Designing a minibinder for a Pluralibacter gergoviae PAAR protein

The binder covers two exposed strand edges, the hydrophobic side chains between them and the neighbouring loops of a PAAR domain-containing protein from Pluralibacter gergoviae. Every structure and binding effect described here is computed rather than measured.

Target sequence: MPAIICLGDVTTHGGEIVSVSSTMFIDGIQVALIGDIVSCPIHGSNKIIEGAISTQENGMAVVVENCLTECGSKVISLQHHALVEE

Starting binder, 88 residues: DRVRRFLFRASGRAIRAVIPLPGRYRLRVEIDPDGRDVSLELVNARTGDRLRLRFPLRRRTEVIFPLPSGRTVTIVIEDGRVWVTVRQ

The two are predicted to dock like this:
């Protein structure tokens, strides 16, 4: 079960998730959905392009650890205790 | 401005509960007999969307899910307890 991704989580390119569109908060931190924005120090702003298979908000998949971004980075969860069940 | 609260506590037996929520949502709360984790599944019956999450019962966690028309469900996990607060 992969950990969930939230606003401010980081990427393998040293990037950070900077804009999210979900309505769900875990410990006051908003959850990321597919299509949300990362800021990459190498590649600039780009989108998260992968998400969980069966976990959605308003038809948009929830993002989990190791999901890809447009620039090829992978997202890294700082909320290790919050797991997405597939 | 109605508030409903539910408490689920790890007790060595399985807990399986379904809480109807505003806006045709349902919240499923499950705790296995080992009492280590809680599984939360939020289902939107109108769209079929579901959110399925798992949390350790021994780590304090707060989950807030806003519902239609300014309503909310708040789930607080702490010390082997799961508090669910529904503001309607």
């Amino acid at each position: 079960m992969p950990a969930i991704i939230c606003l401010g989580d980081v990427t393998t390119h040293g990037g950070e998730i900077v804009s999210v569109s979900s309505t769900m908060f875990i410990d006051g931190i908003q959850v990321a959905l597919i299509g949300d924005i990362v800021s990459c120090p190498i590649h600039g702003s780009n989108k998260i392009i992968e998400g969980a298979i069966s976990t959605q908000e308003n038809g948009m998949a929830v993002v989990v650890e190791n999901c890809l971004t447009e620039c090829g980075s992978k997202v890294i969860s700082l909320q290790h205790h919050a797991l997405v069940e597939e | 401005d109605r508030v409903r609260r539910f408490l689920f506590r790890a007790s060595g037996r399985a807990i399986r509960a379904v809480i109807p929520l505003p806006g045709r949502y349902r919240l499923r709360v499950e705790i296995d007999p080992d009492g280590r984790d809680v599984s939360l599944e939020l289902v939107n019956a109108r769209t079929g969307d579901r959110l399925r999450l798992r949390f350790p019962l021994r780590r304090r966690t707060e989950v807030i899910f806003p519902l239609p028309s300014g309503r909310t469900v708040t789930i607080v996990i702490e010390d082997g307890r799961v508090w669910v607060t529904v503001r309607q």

Binder strand 5 forms backbone hydrogen bonds with target Q56, L83 and E85, and strand 6 with target F25 and D27. Residues belong to the binder unless marked as the target's. Each step edits the baseline, the best design so far, and edits carry forward only where stated.

What does F55->R do to a strand 5 ring that rests against target I26 and A82? It is predicted to be severely damaging, and no reliable bound arrangement emerges. A charge probably fits poorly on this nonpolar patch.

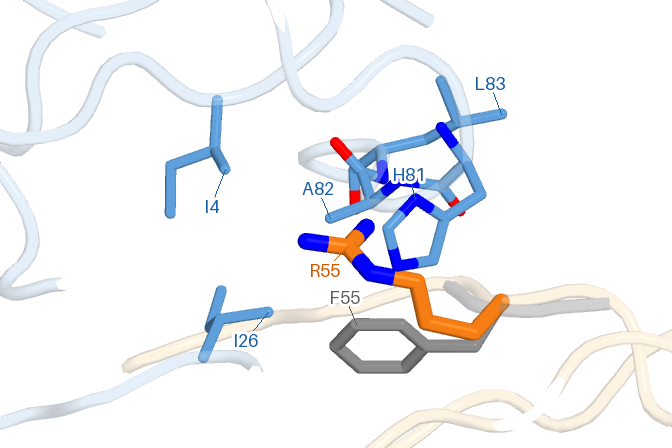
F55->R overlaid on the baseline pose, with the old side chain gray, the new one orange and target residues, including I26 and A82, blue. The close-ups each come from a single predicted structure, whose polar contacts are dashed; the text counts only contacts that most of the models share.

How does I64->R fare on strand 6, where isoleucine meets target F25 only backbone to backbone? The modelled interaction gets stronger, and R64 joins the baseline. Arginine keeps the pairing and also lies against target F25, while L53 gains target I4. Its long side chain plausibly covers the aromatic ring better.

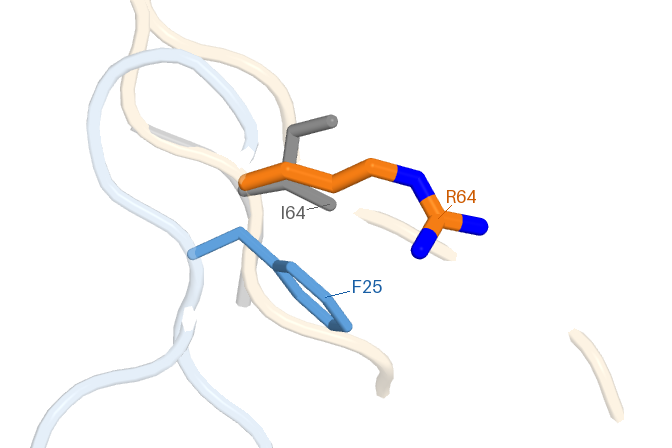
I64->R beside target F25.

L53 touches target I4, M24 and V84, and V63 also touches target M24, so what follows from L53->F with V63->R? The pair is expected to reduce affinity sharply, leaving the binder's placement uncertain. Extra bulk or buried charge could disturb this hydrophobic cluster, but the effects cannot be separated.

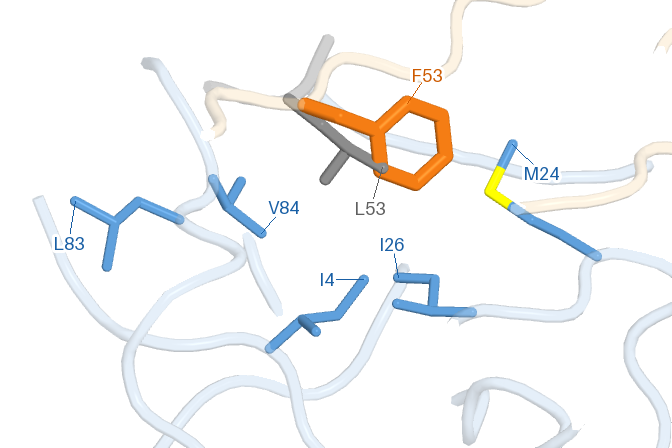
L53->F overlaid on the baseline pose near target I4, M24 and V84.

What happens when R59->N alters a loop contact with target H81 and F65->D alters a strand 6 contact with target M24? The modelled interaction gets much weaker, with no dependable complex. A carboxylate against methionine is a likely cause, although either edit may contribute.

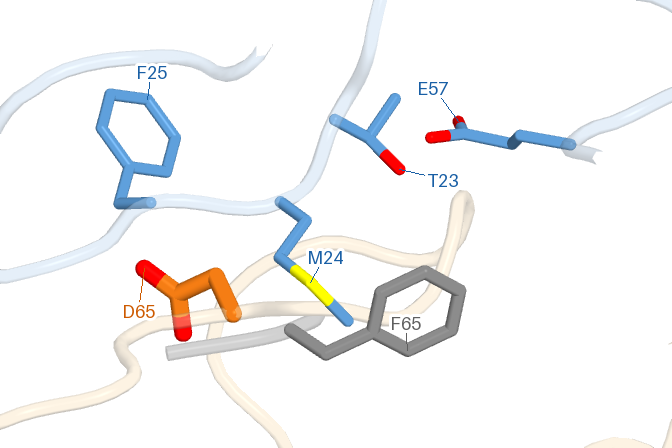
F65->D overlaid on the baseline pose near target T23, M24 and F25.

Does G12->P matter, in a loop without lasting target contact? It is predicted to be tolerated, with about the same result, and the baseline keeps glycine. Proline does not engage the target either.

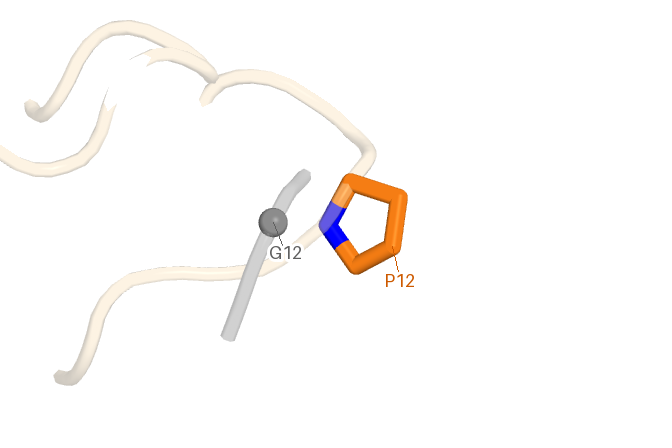
G12->P, with no target residue nearby.

R54 touches target M1, pairs with the backbone of target L83 and forms a salt bridge with target E85. What comes of R54->V together with R64->I, beside target F25? Affinity is expected to fall. The backbone bonds survive, but the salt bridge and the packing against target F25 disappear. Since R64->I undoes an earlier gain, valine's own effect is unclear.

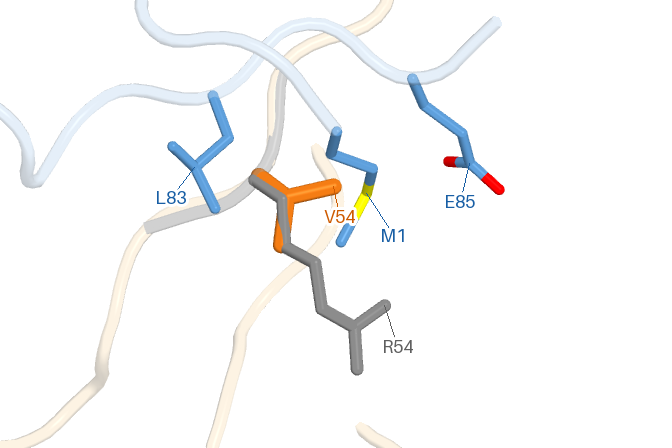
R54->V beside target M1, L83 and E85.

How does F55->V affect the site where phenylalanine meets target I26 and A82? On this baseline it is predicted to be highly damaging. Valine only grazes target H81 and A82, L51 loses target Q56, and L53 loses target I4. The smaller side chain seems to loosen the packing along strand 5.

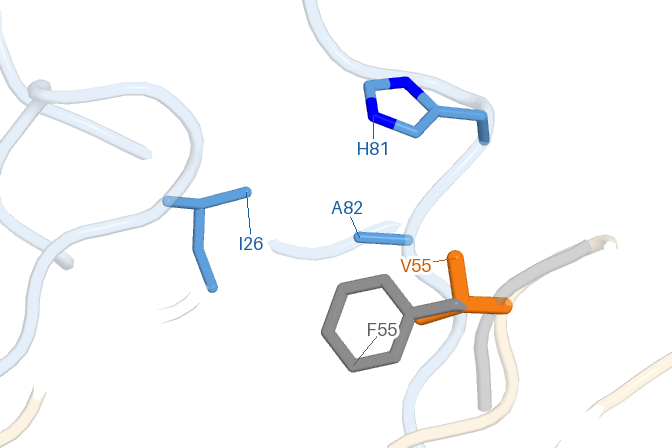
F55->V near target I26, H81 and A82.

What about R54->W, replacing the arginine that touches target M1 and pairs its charge with target E85? The modelled interaction becomes far weaker. Tryptophan keeps the methionine contact and backbone pairing, but offers target E85 only a hydrogen bond, and L53 loses target I4. Losing the salt bridge probably contributes.

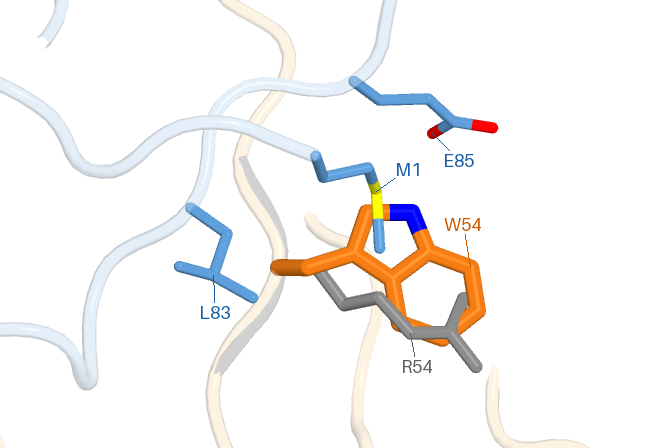
R54->W beside target M1, L83 and E85.

P56 on strand 5 sits against target H81, so what does P56->R bring? It is expected to reduce affinity. Arginine lies against target L83 instead. New contacts appear, including a salt bridge from R59 to target D27, but D49, L51 and F55 lose packing against target N58, Q56 and I26, respectively. Proline may hold the strand in a better-fitting shape.

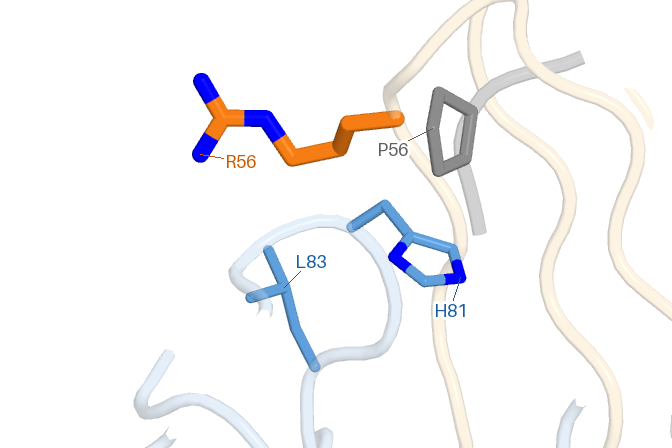
P56->R near target H81 and L83.

What is the effect of R59->E, reversing the charge of the loop residue against target H81? It is predicted to be damaging. Glutamate scarcely reaches the histidine, and L53 loses target I4. Shorter reach or repulsion from nearby target D27 could be responsible.

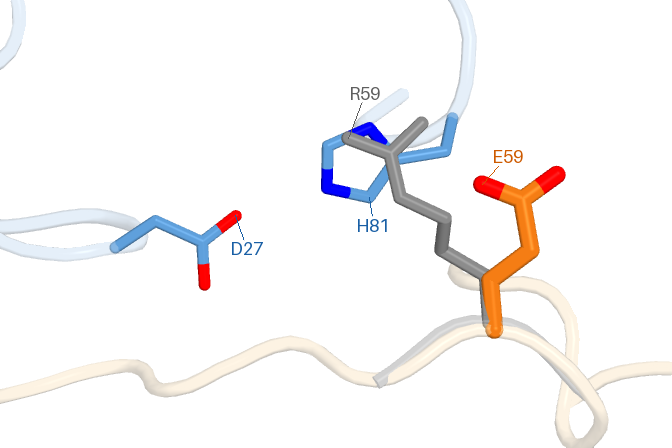
R59->E near target D27 and H81.

How does V63->Y play out on strand 6, where valine touches target M24? A large drop in affinity is expected. Tyrosine reaches both target M24 and I26, and R59 gains a hydrogen bond to target H81, while L53 loses target I4. These contacts do not readily explain the drop, though the ring may crowd the interface.

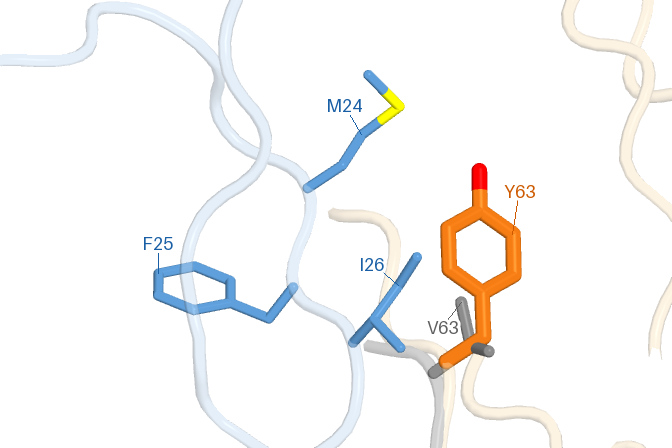
V63->Y beside target M24, F25 and I26.

T61 on strand 6 both touches and hydrogen-bonds to target H81. What does T61->R do there? The edit is predicted to be very damaging, and the binder can no longer be placed reliably. Arginine is probably too long to reproduce threonine's close polar fit.

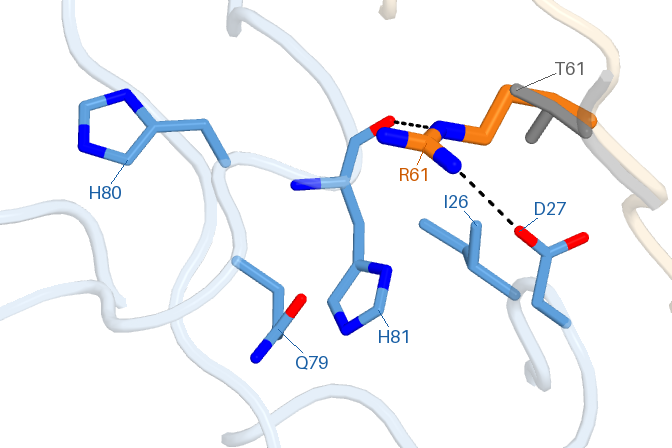
T61->R overlaid on the baseline pose near target I26, D27 and H81.

What results from combining F55->V, at the contact with target I26 and A82, and P66->L, where strand 6 touches target T23? The modelled interaction gets much stronger, and both edits enter the baseline. L66 forms backbone hydrogen bonds with target T23 and nestles against target T23 and F25. V55 makes little contact, V63 shifts from target M24 to target I26, R59 hydrogen-bonds to target H81, and L53 loses target I4.

Because F55->V alone is predicted to be damaging on the same baseline, the gain points to P66->L, though that edit is not tried alone. Leucine has the backbone NH that proline lacks, which likely lets the strand pairing extend.

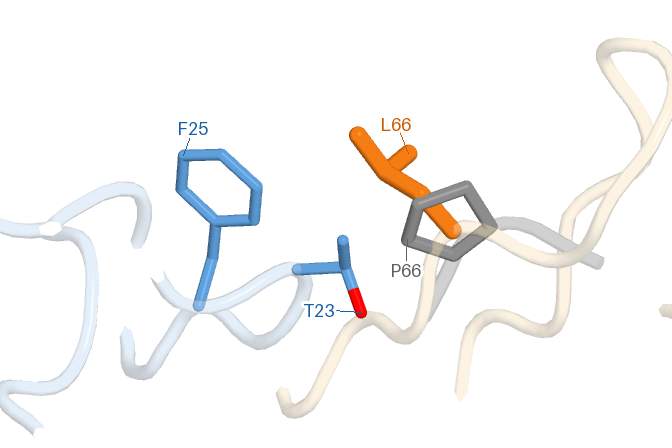
P66->L beside target T23 and F25.

Does R81->E make a difference on strand 8, where arginine has no persistent target contact? It is expected to reduce affinity. Glutamate has none either, so the contacts leave this unexplained.

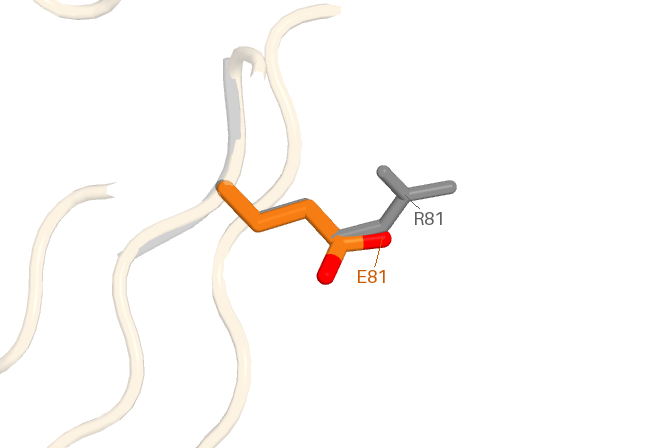
R81->E, with no target residue nearby.

And W83->D, at another strand 8 position that does not engage the target? This edit is predicted to be advantageous and becomes part of the baseline. Aspartate also stays clear of the target, and the interface offers no explanation.

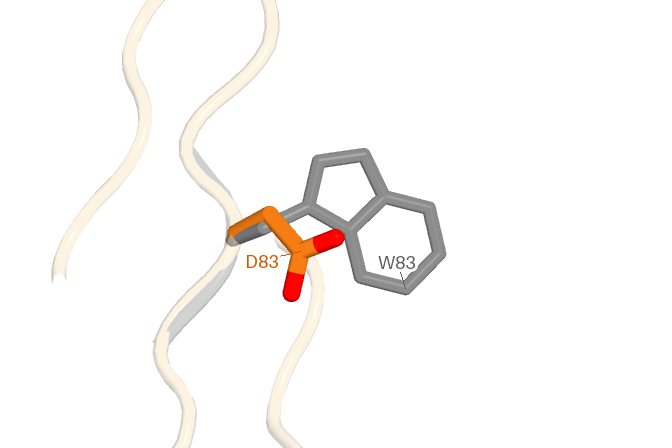
W83->D, with no target residue nearby.

S39 on strand 4 hydrogen-bonds to target E85, and L51 on strand 5 lies against target M24 and T55. How do S39->H and L51->S fare together? The modelled interaction weakens. Histidine keeps the bond and adds packing, and R52 gains a backbone bond to target T55, but S51 makes only slight contact and R54 loses its salt bridge. Either loss could outweigh the gains.

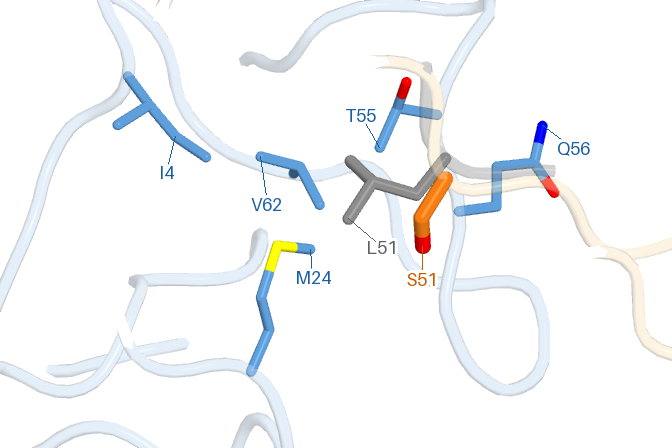
L51->S near target M24, T55 and Q56.

What follows from E62->L and F65->I, where glutamate bonds through its backbone to target D27 and phenylalanine touches target M24? Together they are predicted to be damaging. Both contacts persist and L51 gains target V62, but D49 and L66 lose packing against target E57 and T23, respectively. The binder may sit a little differently, and neither edit can be singled out.

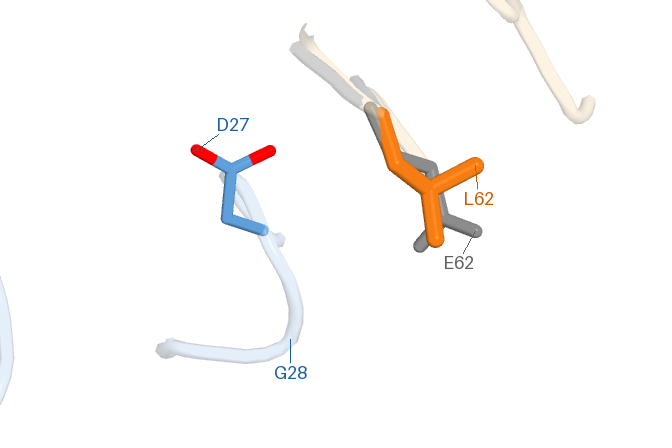
E62->L near target D27 and G28.

D49 lies along target Q56, E57 and N58, bonding to the asparagine's backbone, while P56 meets target H81. What do D49->H and P56->K do? They are expected to reduce affinity greatly. Histidine shifts to target N58 and G59, and lysine pairs with the backbone of target H81 and touches target L83. Meanwhile L51, R52 and R59 lose packing against target M24, E85 and H81, respectively. Changing both ends of strand 5 may unsettle its fit.

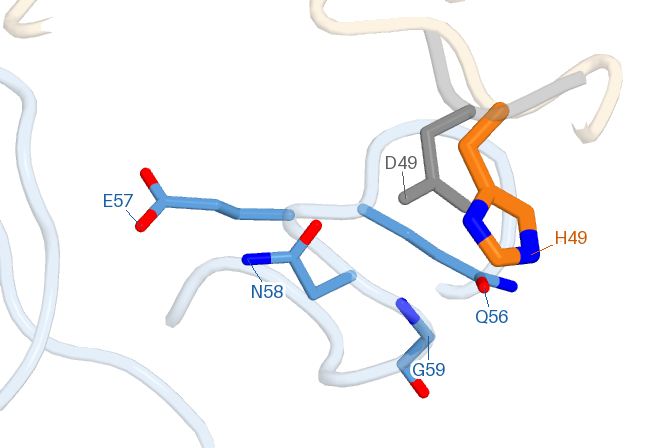
D49->H beside target Q56, E57, N58 and G59.

The best design overall carries F55->V, I64->R, P66->L and W83->D. Its modelled interaction is far stronger than the starting binder's, and its interface is predicted with confidence.

Final sequence: DRVRRFLFRASGRAIRAVIPLPGRYRLRVEIDPDGRDVSLELVNARTGDRLRLRVPLRRRTEVRFLLPSGRTVTIVIEDGRVDVTVRQ

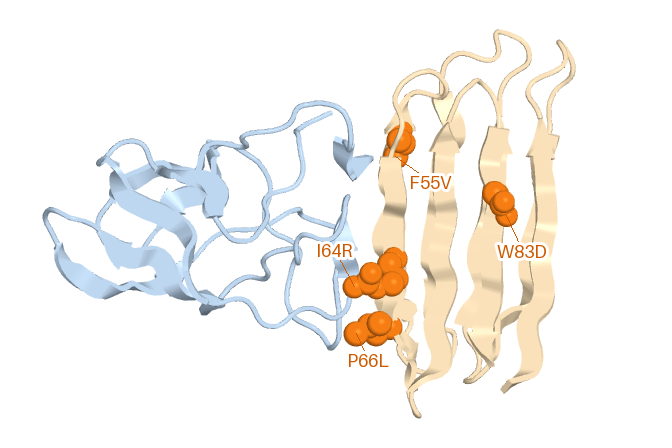
The final complex, with the target pale blue, the binder pale orange and side chains that differ from the start as orange spheres.

The predictions favor a binder that pairs with both target strand edges, with leucine at position 66 extending the backbone bonds to target T23. They favor nonpolar L51, L53, V63 and F65 over target M24, I26 and V84. Around that core, they prefer a long R64 against target F25, a positive R54 opposite target E85, D49 along the target loop at N58, and P56, R59 and a small polar T61 around target H81. They argue against charges at positions 55, 63 and 65, though the last two are tried only in paired edits, against bulky side chains at 61 and 63, and against shrinking F55 unless L66 is also present.